Side-chain substitutions in a minibinder against an Apea-like HEPN domain-containing protein

The target is an Apea-like HEPN domain-containing protein from Bacteroidota.

Target sequence: MTSNEKNFYSQIGQISIGFSNLESQIKELIYILIKSENEFVSSILLEDNSISQNLKLLLKLSKFHEIEEEKIRGLHNSIDKIRINRNLFIHGLWSFKEDEDGLVFICEIRKVTFKKVSSGFVKYLNNFLTFKSEDFEEELLQIKNCSKIAKEIIEDIEEN

Starting binder sequence: MKLNLVIHPIGESDDSGLIMRDLAAIIREQLEKHAPDAESAVVRVVEGTDPDGRRQFDIEIEFDLKPQ

A model of the two together, with the target as the first chain:
Amino acid sequence: MTSNEKNFYSQIGQISIGFSNLESQIKELIYILIKSENEFVSSILLEDNSISQNLKLLLKLSKFHEIEEEKIRGLHNSIDKIRINRNLFIHGLWSFKEDEDGLVFICEIRKVTFKKVSSGFVKYLNNFLTFKSEDFEEELLQIKNCSKIAKEIIEDIEEN
Amino acid sequence: MKLNLVIHPIGESDDSGLIMRDLAAIIREQLEKHAPDAESAVVRVVEGTDPDGRRQFDIEIEFDLKPQ
């Protein structure tokens, strides 16, 4: 395993773990805003929910309480972007090459395409996205910023 | 069986009743999906005030448990 591969795997690992932590923080916000002594009701409400479902529920609760709605809406929008990139990073077929401008990471996403040529159709899969190390750093920074905002909201609510 | 979720809104949103009815619908759906021993589940929203005069919403949940 090359040094470049180790660095790449480390960045993807940090993104994956950081996103899981962020998901847990969103659930914690919901639990706090419900403030139910009945854990069964809280548990059934969140059972098997996706992050998208929990963000919609969190937005409803922020409107209900009239608390931090703009920040929570911002979290929703940021996490939607983070989720799209995370899904690409986790499910992509990765290779890399070194360019004059540095290391470039190539994500292959297989997509069935039919293209007509002279006497028939040519079936092929072709979709390549390129990333730089800075793209992974930005994704991780966005995750950390969202986690910081979520933690600040939790602390503000618990003071009341 | 009776369960309650009692919530006091921190703010004074005019939409609070609609939002709580949406929440109650979600709870009923989740009960049907994830609580197979619960039968005849009824979920309703009761708006009122607590003894301190704070606005509150009580989501009342009633269901029968299947014999095991």
């Amino acid at each position: 395993m090359t040094s470049n591969e180790k660095n790449f795997y480390s960045q993807i690992g940090q993104i994956s773990i950081g996103f899981s932590n962020l998901e847990s923080q969103i659930k914690e916000l919901i639990y706090i805003l419900i403030k139910s002594e009945n854990e069964f009701v809280s548990s059934i409400l969140l059972e098997d929910n996706s992050i998208s479902q929990n963000l919609k529920l969190l937005l409803k609760l922020s409107k209900f309480h009239e608390i931090e709605e703009e920040k929570i809406r911002g979290l929703h929008n940021s996490i939607d972007k983070i989720r799209i990139n995370r899904n690409l990073f986790i499910h992509g077929l990765w290779s890399f090459k070194e360019d004059e401008d540095g290391l470039v990471f190539i994500c292959e996403i297989r997509k069935v395409t039919f293209k007509k040529v002279s006497s028939g159709f040519v079936k092929y899969l072709n979709n390549f996205l390129t990333f730089k190390s800075e793209d992974f750093e930005e994704e991780l920074l966005q995750i950390k910023n969202c986690s910081k905002i979520a933690k600040e909201i939790i602390e503000d609510i618990e003071e009341n | 069986m009776k369960l309650n979720l009692v919530i006091h809104p921190i703010g004074e949103s005019d939409d609070s009743g609609l939002i709580m009815r949406d929440l109650a619908a979600i709870i009923r759906e989740q009960l049907e999906k994830h609580a197979p021993d619960a039968e005849s589940a009824v979920v309703r929203v009761v708006e009122g005030t607590d003894p301190d005069g704070r606005r509150q919403f009580d989501i009342e949940i009633e269901f029968d448990l299947k014999p095991q």

Every structure and effect described here is a computed prediction, not a measurement.

1. The paired substitutions I7V and G11K greatly reduce predicted affinity for the target. In the starting binder, the first template, I7 on strand 1 lies against target F64 and H65, while loop residue G11 forms a main-chain hydrogen bond with that histidine. The variant cannot be placed reliably. Valine may be too short, or lysine may strain the loop.

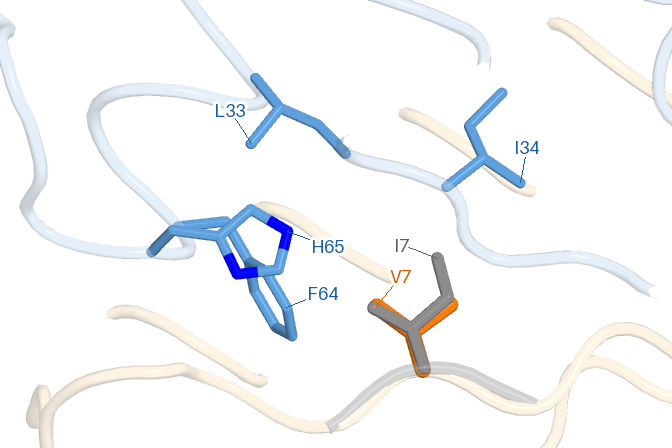
I7V beside target I34, F64 and H65, with the old side chain gray, the new one orange and target residues blue. Throughout, dashed lines are the polar contacts of just the one model drawn; some don't hold up in repeat predictions, and the text doesn't count them.

2. Taken together, L5D and H8Q appear to disfavor predicted binding strongly. Binder L5, on strand 1, contacts target I34, S36 and V41, whereas binder loop residue H8 only grazes the surface. No dependable complex emerges. Burying a carboxylate among nonpolar groups is the likelier cause, although the two changes are not separated.

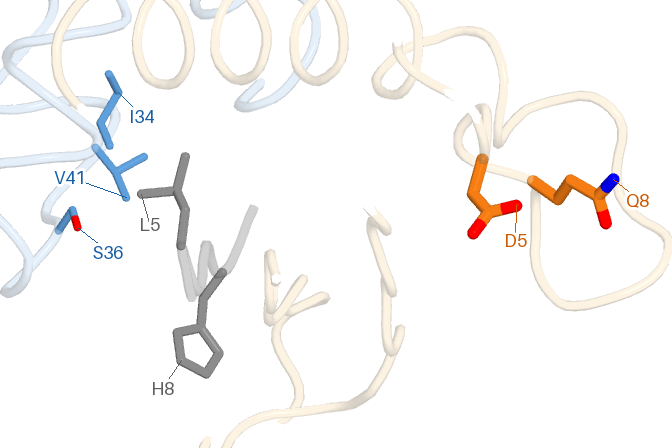
L5D and H8Q overlaid on the template's pose, with target I34, S36 and V41.

3. The H8N variant gains predicted affinity and becomes the template. Asparagine, like histidine, makes only marginal contact with target F64 and H65, and binder L5 loses contact with target S36. The contacts do not explain the gain, which may reflect loop conformation.

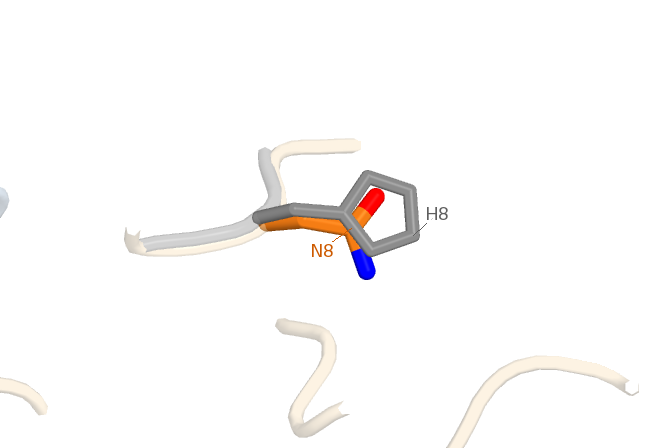
H8N, with no target residue near enough to be drawn.

4. For D22N with Q30R, the prediction is highly unfavorable. Both sit on binder helix 1. Arginine reproduces the glutamine's contacts with target I44, L45, E47 and N49, but asparagine gives up the salt bridge to target K60. Binder H34 also loses its hydrogen bond to the target E47 backbone. The missing ion pair is a plausible cause.

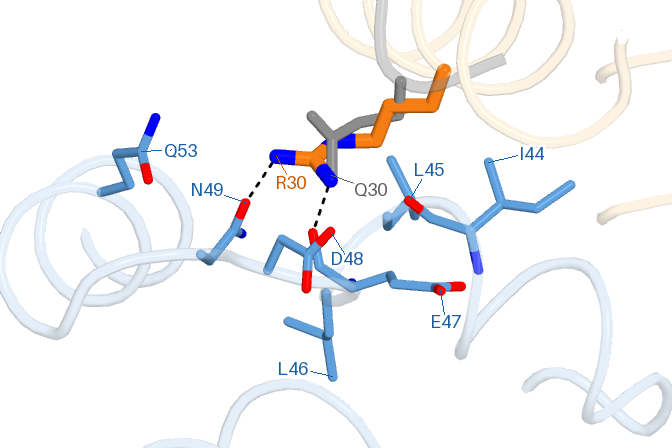
Q30R among target I44, L45, E47 and N49.

5. Following I10L and L23I, the complex shows improved predicted binding, and both enter the template. Binder loop position 10 keeps its packing and backbone hydrogen bond with target H65. On helix 1, binder L23 meets only target L45, while isoleucine also reaches target L57 and L61. Binder I27 gains contact with target L45, and binder L31 leaves target F40. Broader nonpolar coverage may account for the improvement.

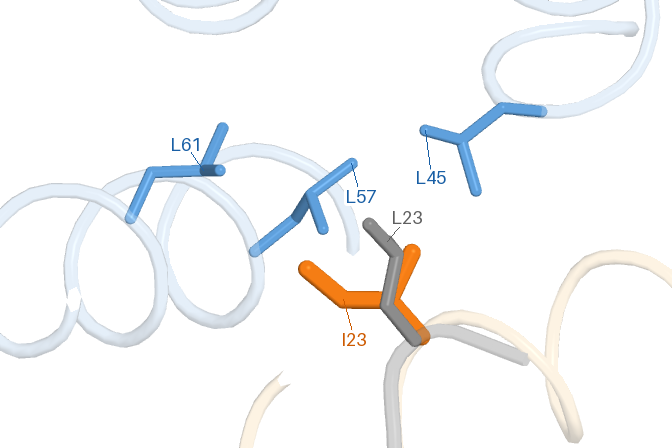
L23I with target L45, L57 and L61.

6. The I27Y and Q30K substitutions enhance predicted affinity and are carried forward. On helix 1, binder I27 touches only target L45; tyrosine covers target V41, I44 and L45 and hydrogen-bonds to the valine's backbone. Lysine retains packing with target I44 and hydrogen bonds to target E47 and N49, but loses the I44 backbone bond and L45 contact. Binder L31, H34 and I61 also shed interactions. The tyrosine, offering both a broad ring and a hydroxyl, probably outweighs these losses.

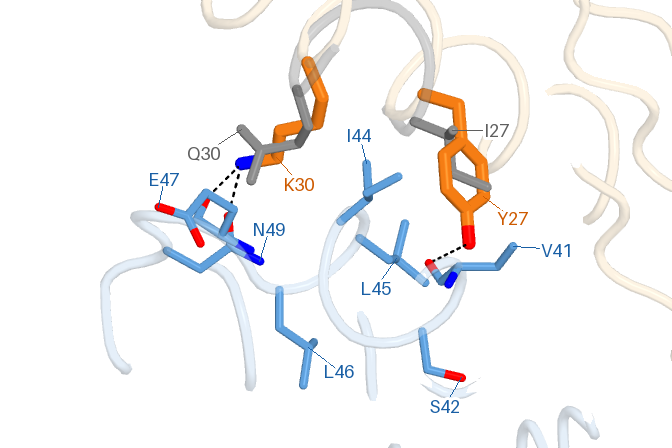
I27Y and Q30K with target V41, I44, L45, E47 and N49.

7. As a pair, I19L and F57L appear to disfavor modelled binding severely. In the template, I19 on helix 1 rests against target K60, K63 and F64, and binder F57 on strand 3 meets the same phenylalanine. The variant's placement is uncertain. Since both replacements remain hydrophobic, shape around target F64 seems to matter.

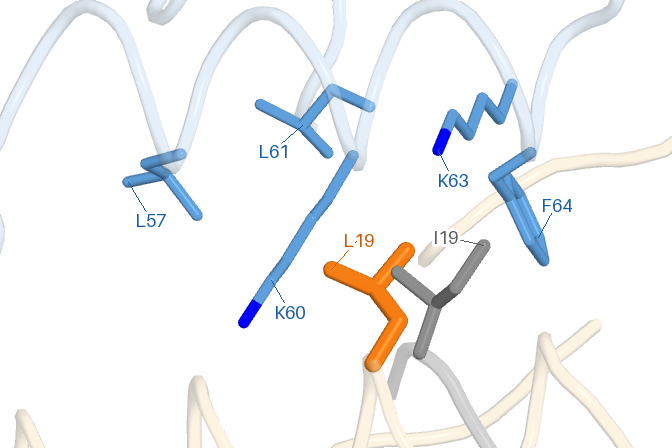
I19L near target K60, K63 and F64.

8. The Y27L, K30V variant suffers a large loss of predicted affinity. No trustworthy binding mode is found. Neither aliphatic side chain can supply the hydrogen bonds from binder Y27 to target V41 or from binder K30 to target E47 and N49, suggesting that nonpolar packing alone serves this patch poorly.

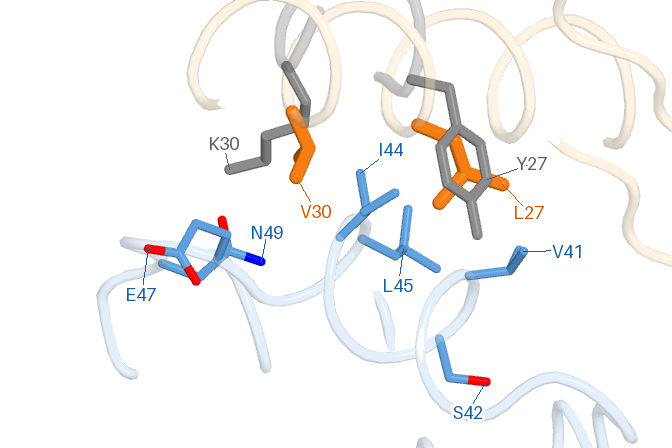
Y27L and K30V overlaid on the template's pose, with target V41, I44, L45, E47 and N49.

9. D22Q with Y27Q is computed to be very unfavorable. Binder Q22 replaces the salt bridge to target K60 with a hydrogen bond. Binder Q27 still bonds to the target V41 backbone and touches target L45, but lacks the ring's packing against target V41 and I44. Hydrogen bonding apparently cannot offset the combined loss of charge and aromatic surface.

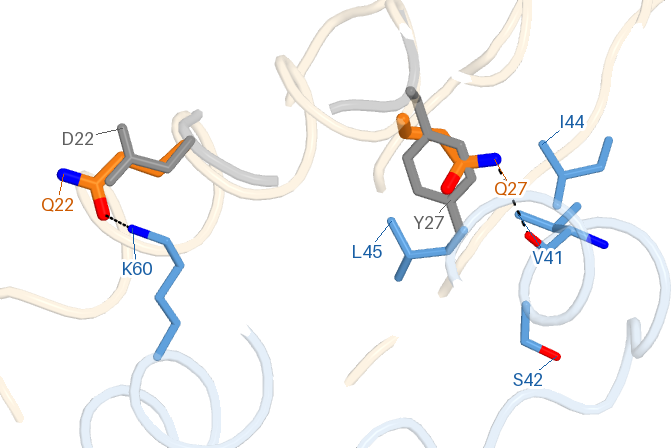
D22Q and Y27Q with target V41, I44, L45 and K60.

10. Following S16E and Y27K, the complex shows badly impaired predicted binding and no well-defined arrangement. Binder S16, on helix 1 of the template, lies against target F64 and hydrogen-bonds to its backbone. Glutamate may be too large there and cannot ordinarily donate such a bond, while lysine at binder position 27 would bring charge to a nonpolar patch.

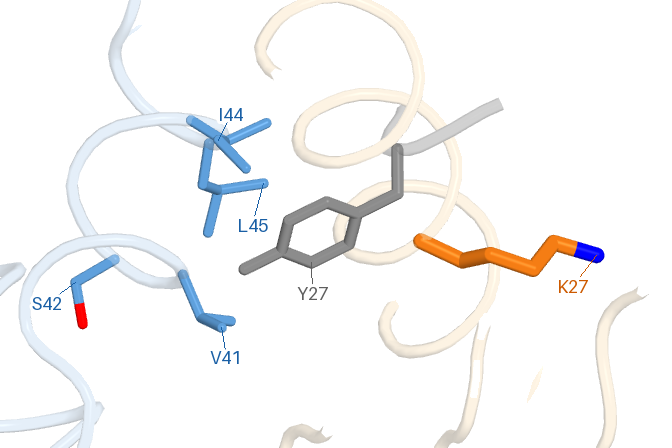
Y27K overlaid on the template's pose, with target V41, I44 and L45.

11. The I23A substitution sharply reduces predicted affinity. Binder I23 contacts target L45 and L57 in the current template, and with alanine the binder cannot be positioned with confidence. This single change isolates the importance of the position: a methyl group presumably leaves a gap between the helix and the target leucines.

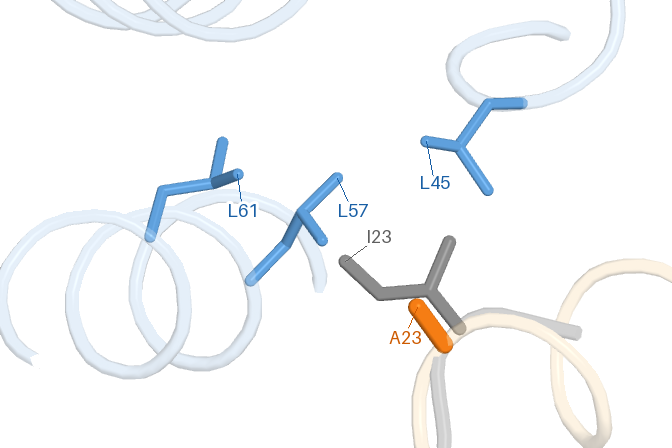
I23A with target L45, L57 and L61.

12. In combination, I7L and Y27I appear to disfavor predicted binding. Template I7 touches target I34, F64 and H65, and leucine keeps only the first two. Binder I27 retains target L45 but forfeits the tyrosine's hydrogen bond and wider packing. A regained contact between binder I61 and target V41 seems insufficient compensation.

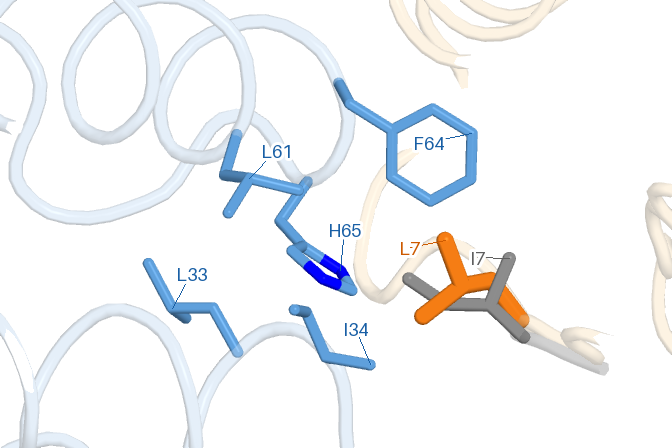
I7L with target I34, F64 and H65.

13. The L3I, F57D variant loses much of its predicted affinity. Binder L3, on strand 1, normally covers target F40 and V41, and isoleucine is a mild replacement. Aspartate instead of binder F57 would put a charge beside target F64. That is the more probable culprit, though there is no reliable structure to confirm it.

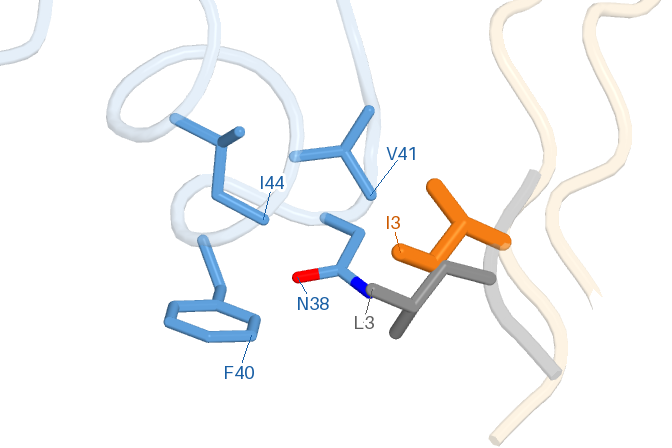
L3I overlaid on the template's pose, with target F40 and V41.

14. For N8L, the computed effect is strongly unfavorable. Either side chain only skims target F64 and H65, but the neighbors change: binder I7 loses target I34 and H65, and binder L10 loses its backbone bond to that histidine. Helix 1 gains some packing, to no avail. As in round 3, position 8 seems to act indirectly, with asparagine supporting the loop's shape.

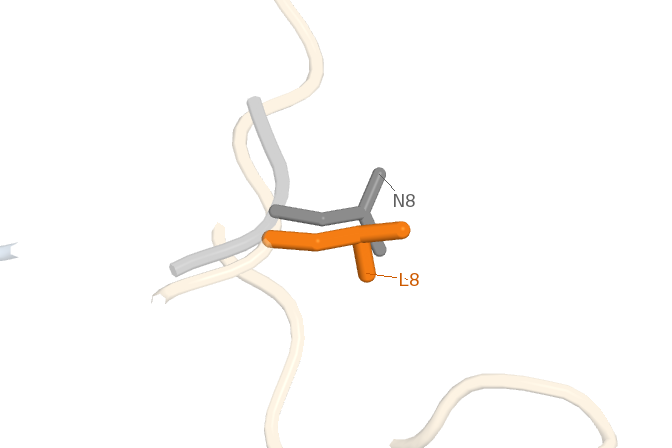
N8L, with no target residue within drawing distance.

15. Following L10I and G11A, the complex shows impaired binding in the prediction. Both positions keep their interactions with target H65. Farther along, binder E12 and S13 lose backbone hydrogen bonds to target E66, and binder S16 loses its bond to target F64. The starting binder makes both E66 bonds with isoleucine at position 10, so the loss of glycine's backbone freedom is the likelier explanation.

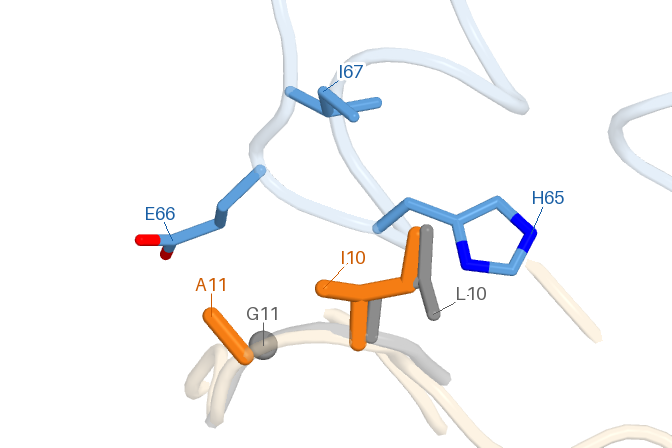
L10I and G11A with target H65, E66 and I67.

16. The I23L and Y27I substitutions reduce expected affinity. Binder position 23 still contacts target L45 and L57, whereas position 27 again retreats to target L45 alone, and binder I61 again meets target V41. The resemblance to round 12 points to the missing tyrosine, although neither round isolates it.

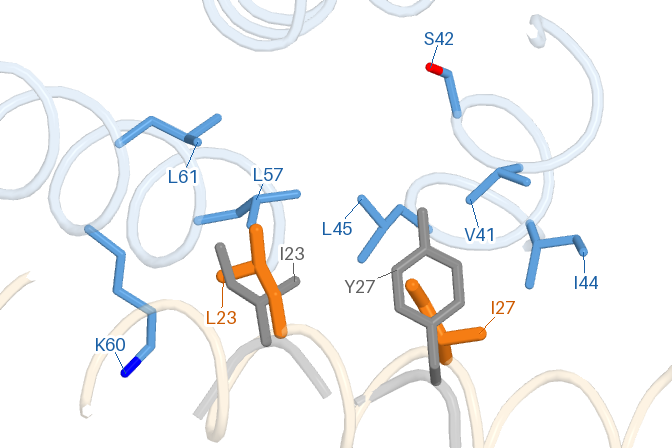
I23L and Y27I with target V41, I44, L45 and L57.

17. Taken jointly, S16F and K30H appear to disfavor computed binding heavily, leaving the binder's orientation unresolved. Phenylalanine removes the hydroxyl that bonds to the target F64 backbone and may crowd that site. Histidine may lack lysine's reach toward target E47 and N49.

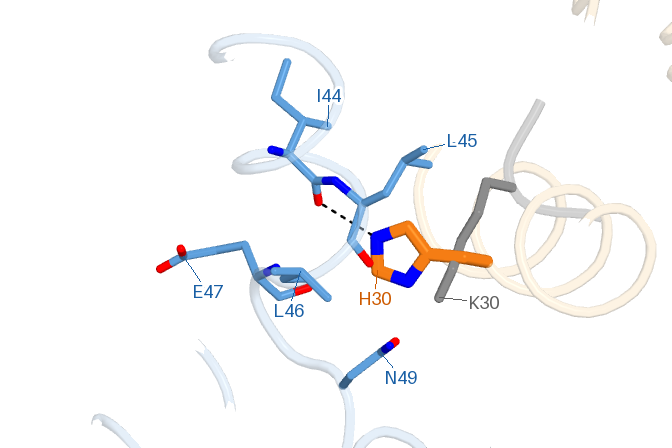
K30H with target I44, E47 and N49.

18. The L5P variant loses predicted affinity by a wide margin, and no credible complex is obtained. Template L5 rests on target I34 and V41. Proline shortens that reach and, lacking an amide hydrogen, probably disrupts strand 1 as well.

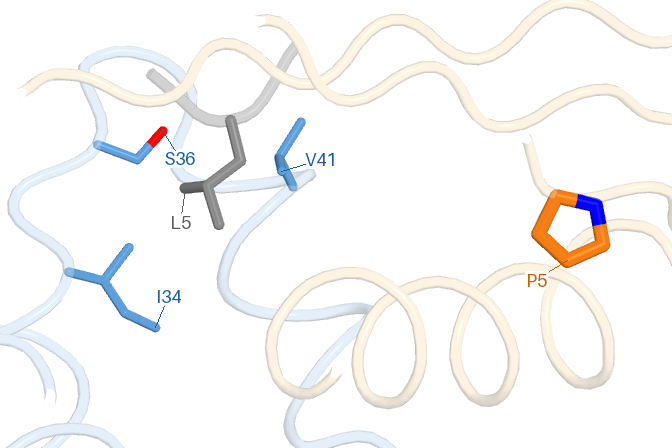
L5P overlaid on the template's pose, with target I34, S36 and V41.

The best design is the template from round 6, carrying H8N, I10L, L23I, I27Y and Q30K. Its interface is modelled with confidence, and its predicted binding is far better than that of the starting binder.

Final binder sequence: MKLNLVINPLGESDDSGLIMRDIAAIYREKLEKHAPDAESAVVRVVEGTDPDGRRQFDIEIEFDLKPQ

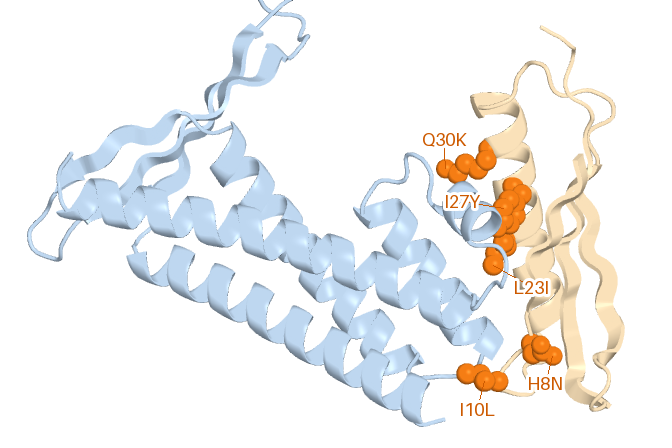
The whole final complex, with the target pale blue, the binder pale orange and side chains that differ from the start as orange spheres.

The predictions favor a binder that closely covers two nonpolar regions of the target. Around target F64, the best design places hydrophobic I7, P9, I19, M20 and F57, together with the small hydrogen-bond donor S16. Across target I34, F40, V41, I44, L45 and L57, it uses aliphatic L3, L5, I23 and I26, along with Y27, which both packs and hydrogen-bonds.

At the polar margins, the favored binder has an acidic D22 opposite target K60 and a long donor, K30, reaching target E47 and N49. Asparagine at binder position 8 and glycine at 11 seem to help the loop backbone engage target H65 and E66. The predictions argue against alanine at binder position 23, leucine at 8 and proline at 5. Less directly, because the evidence comes from paired substitutions, they also discourage charges at nonpolar contacts, bulk at 16, a neutral residue at 22 and removal of the aromatic rings at 27 and 57.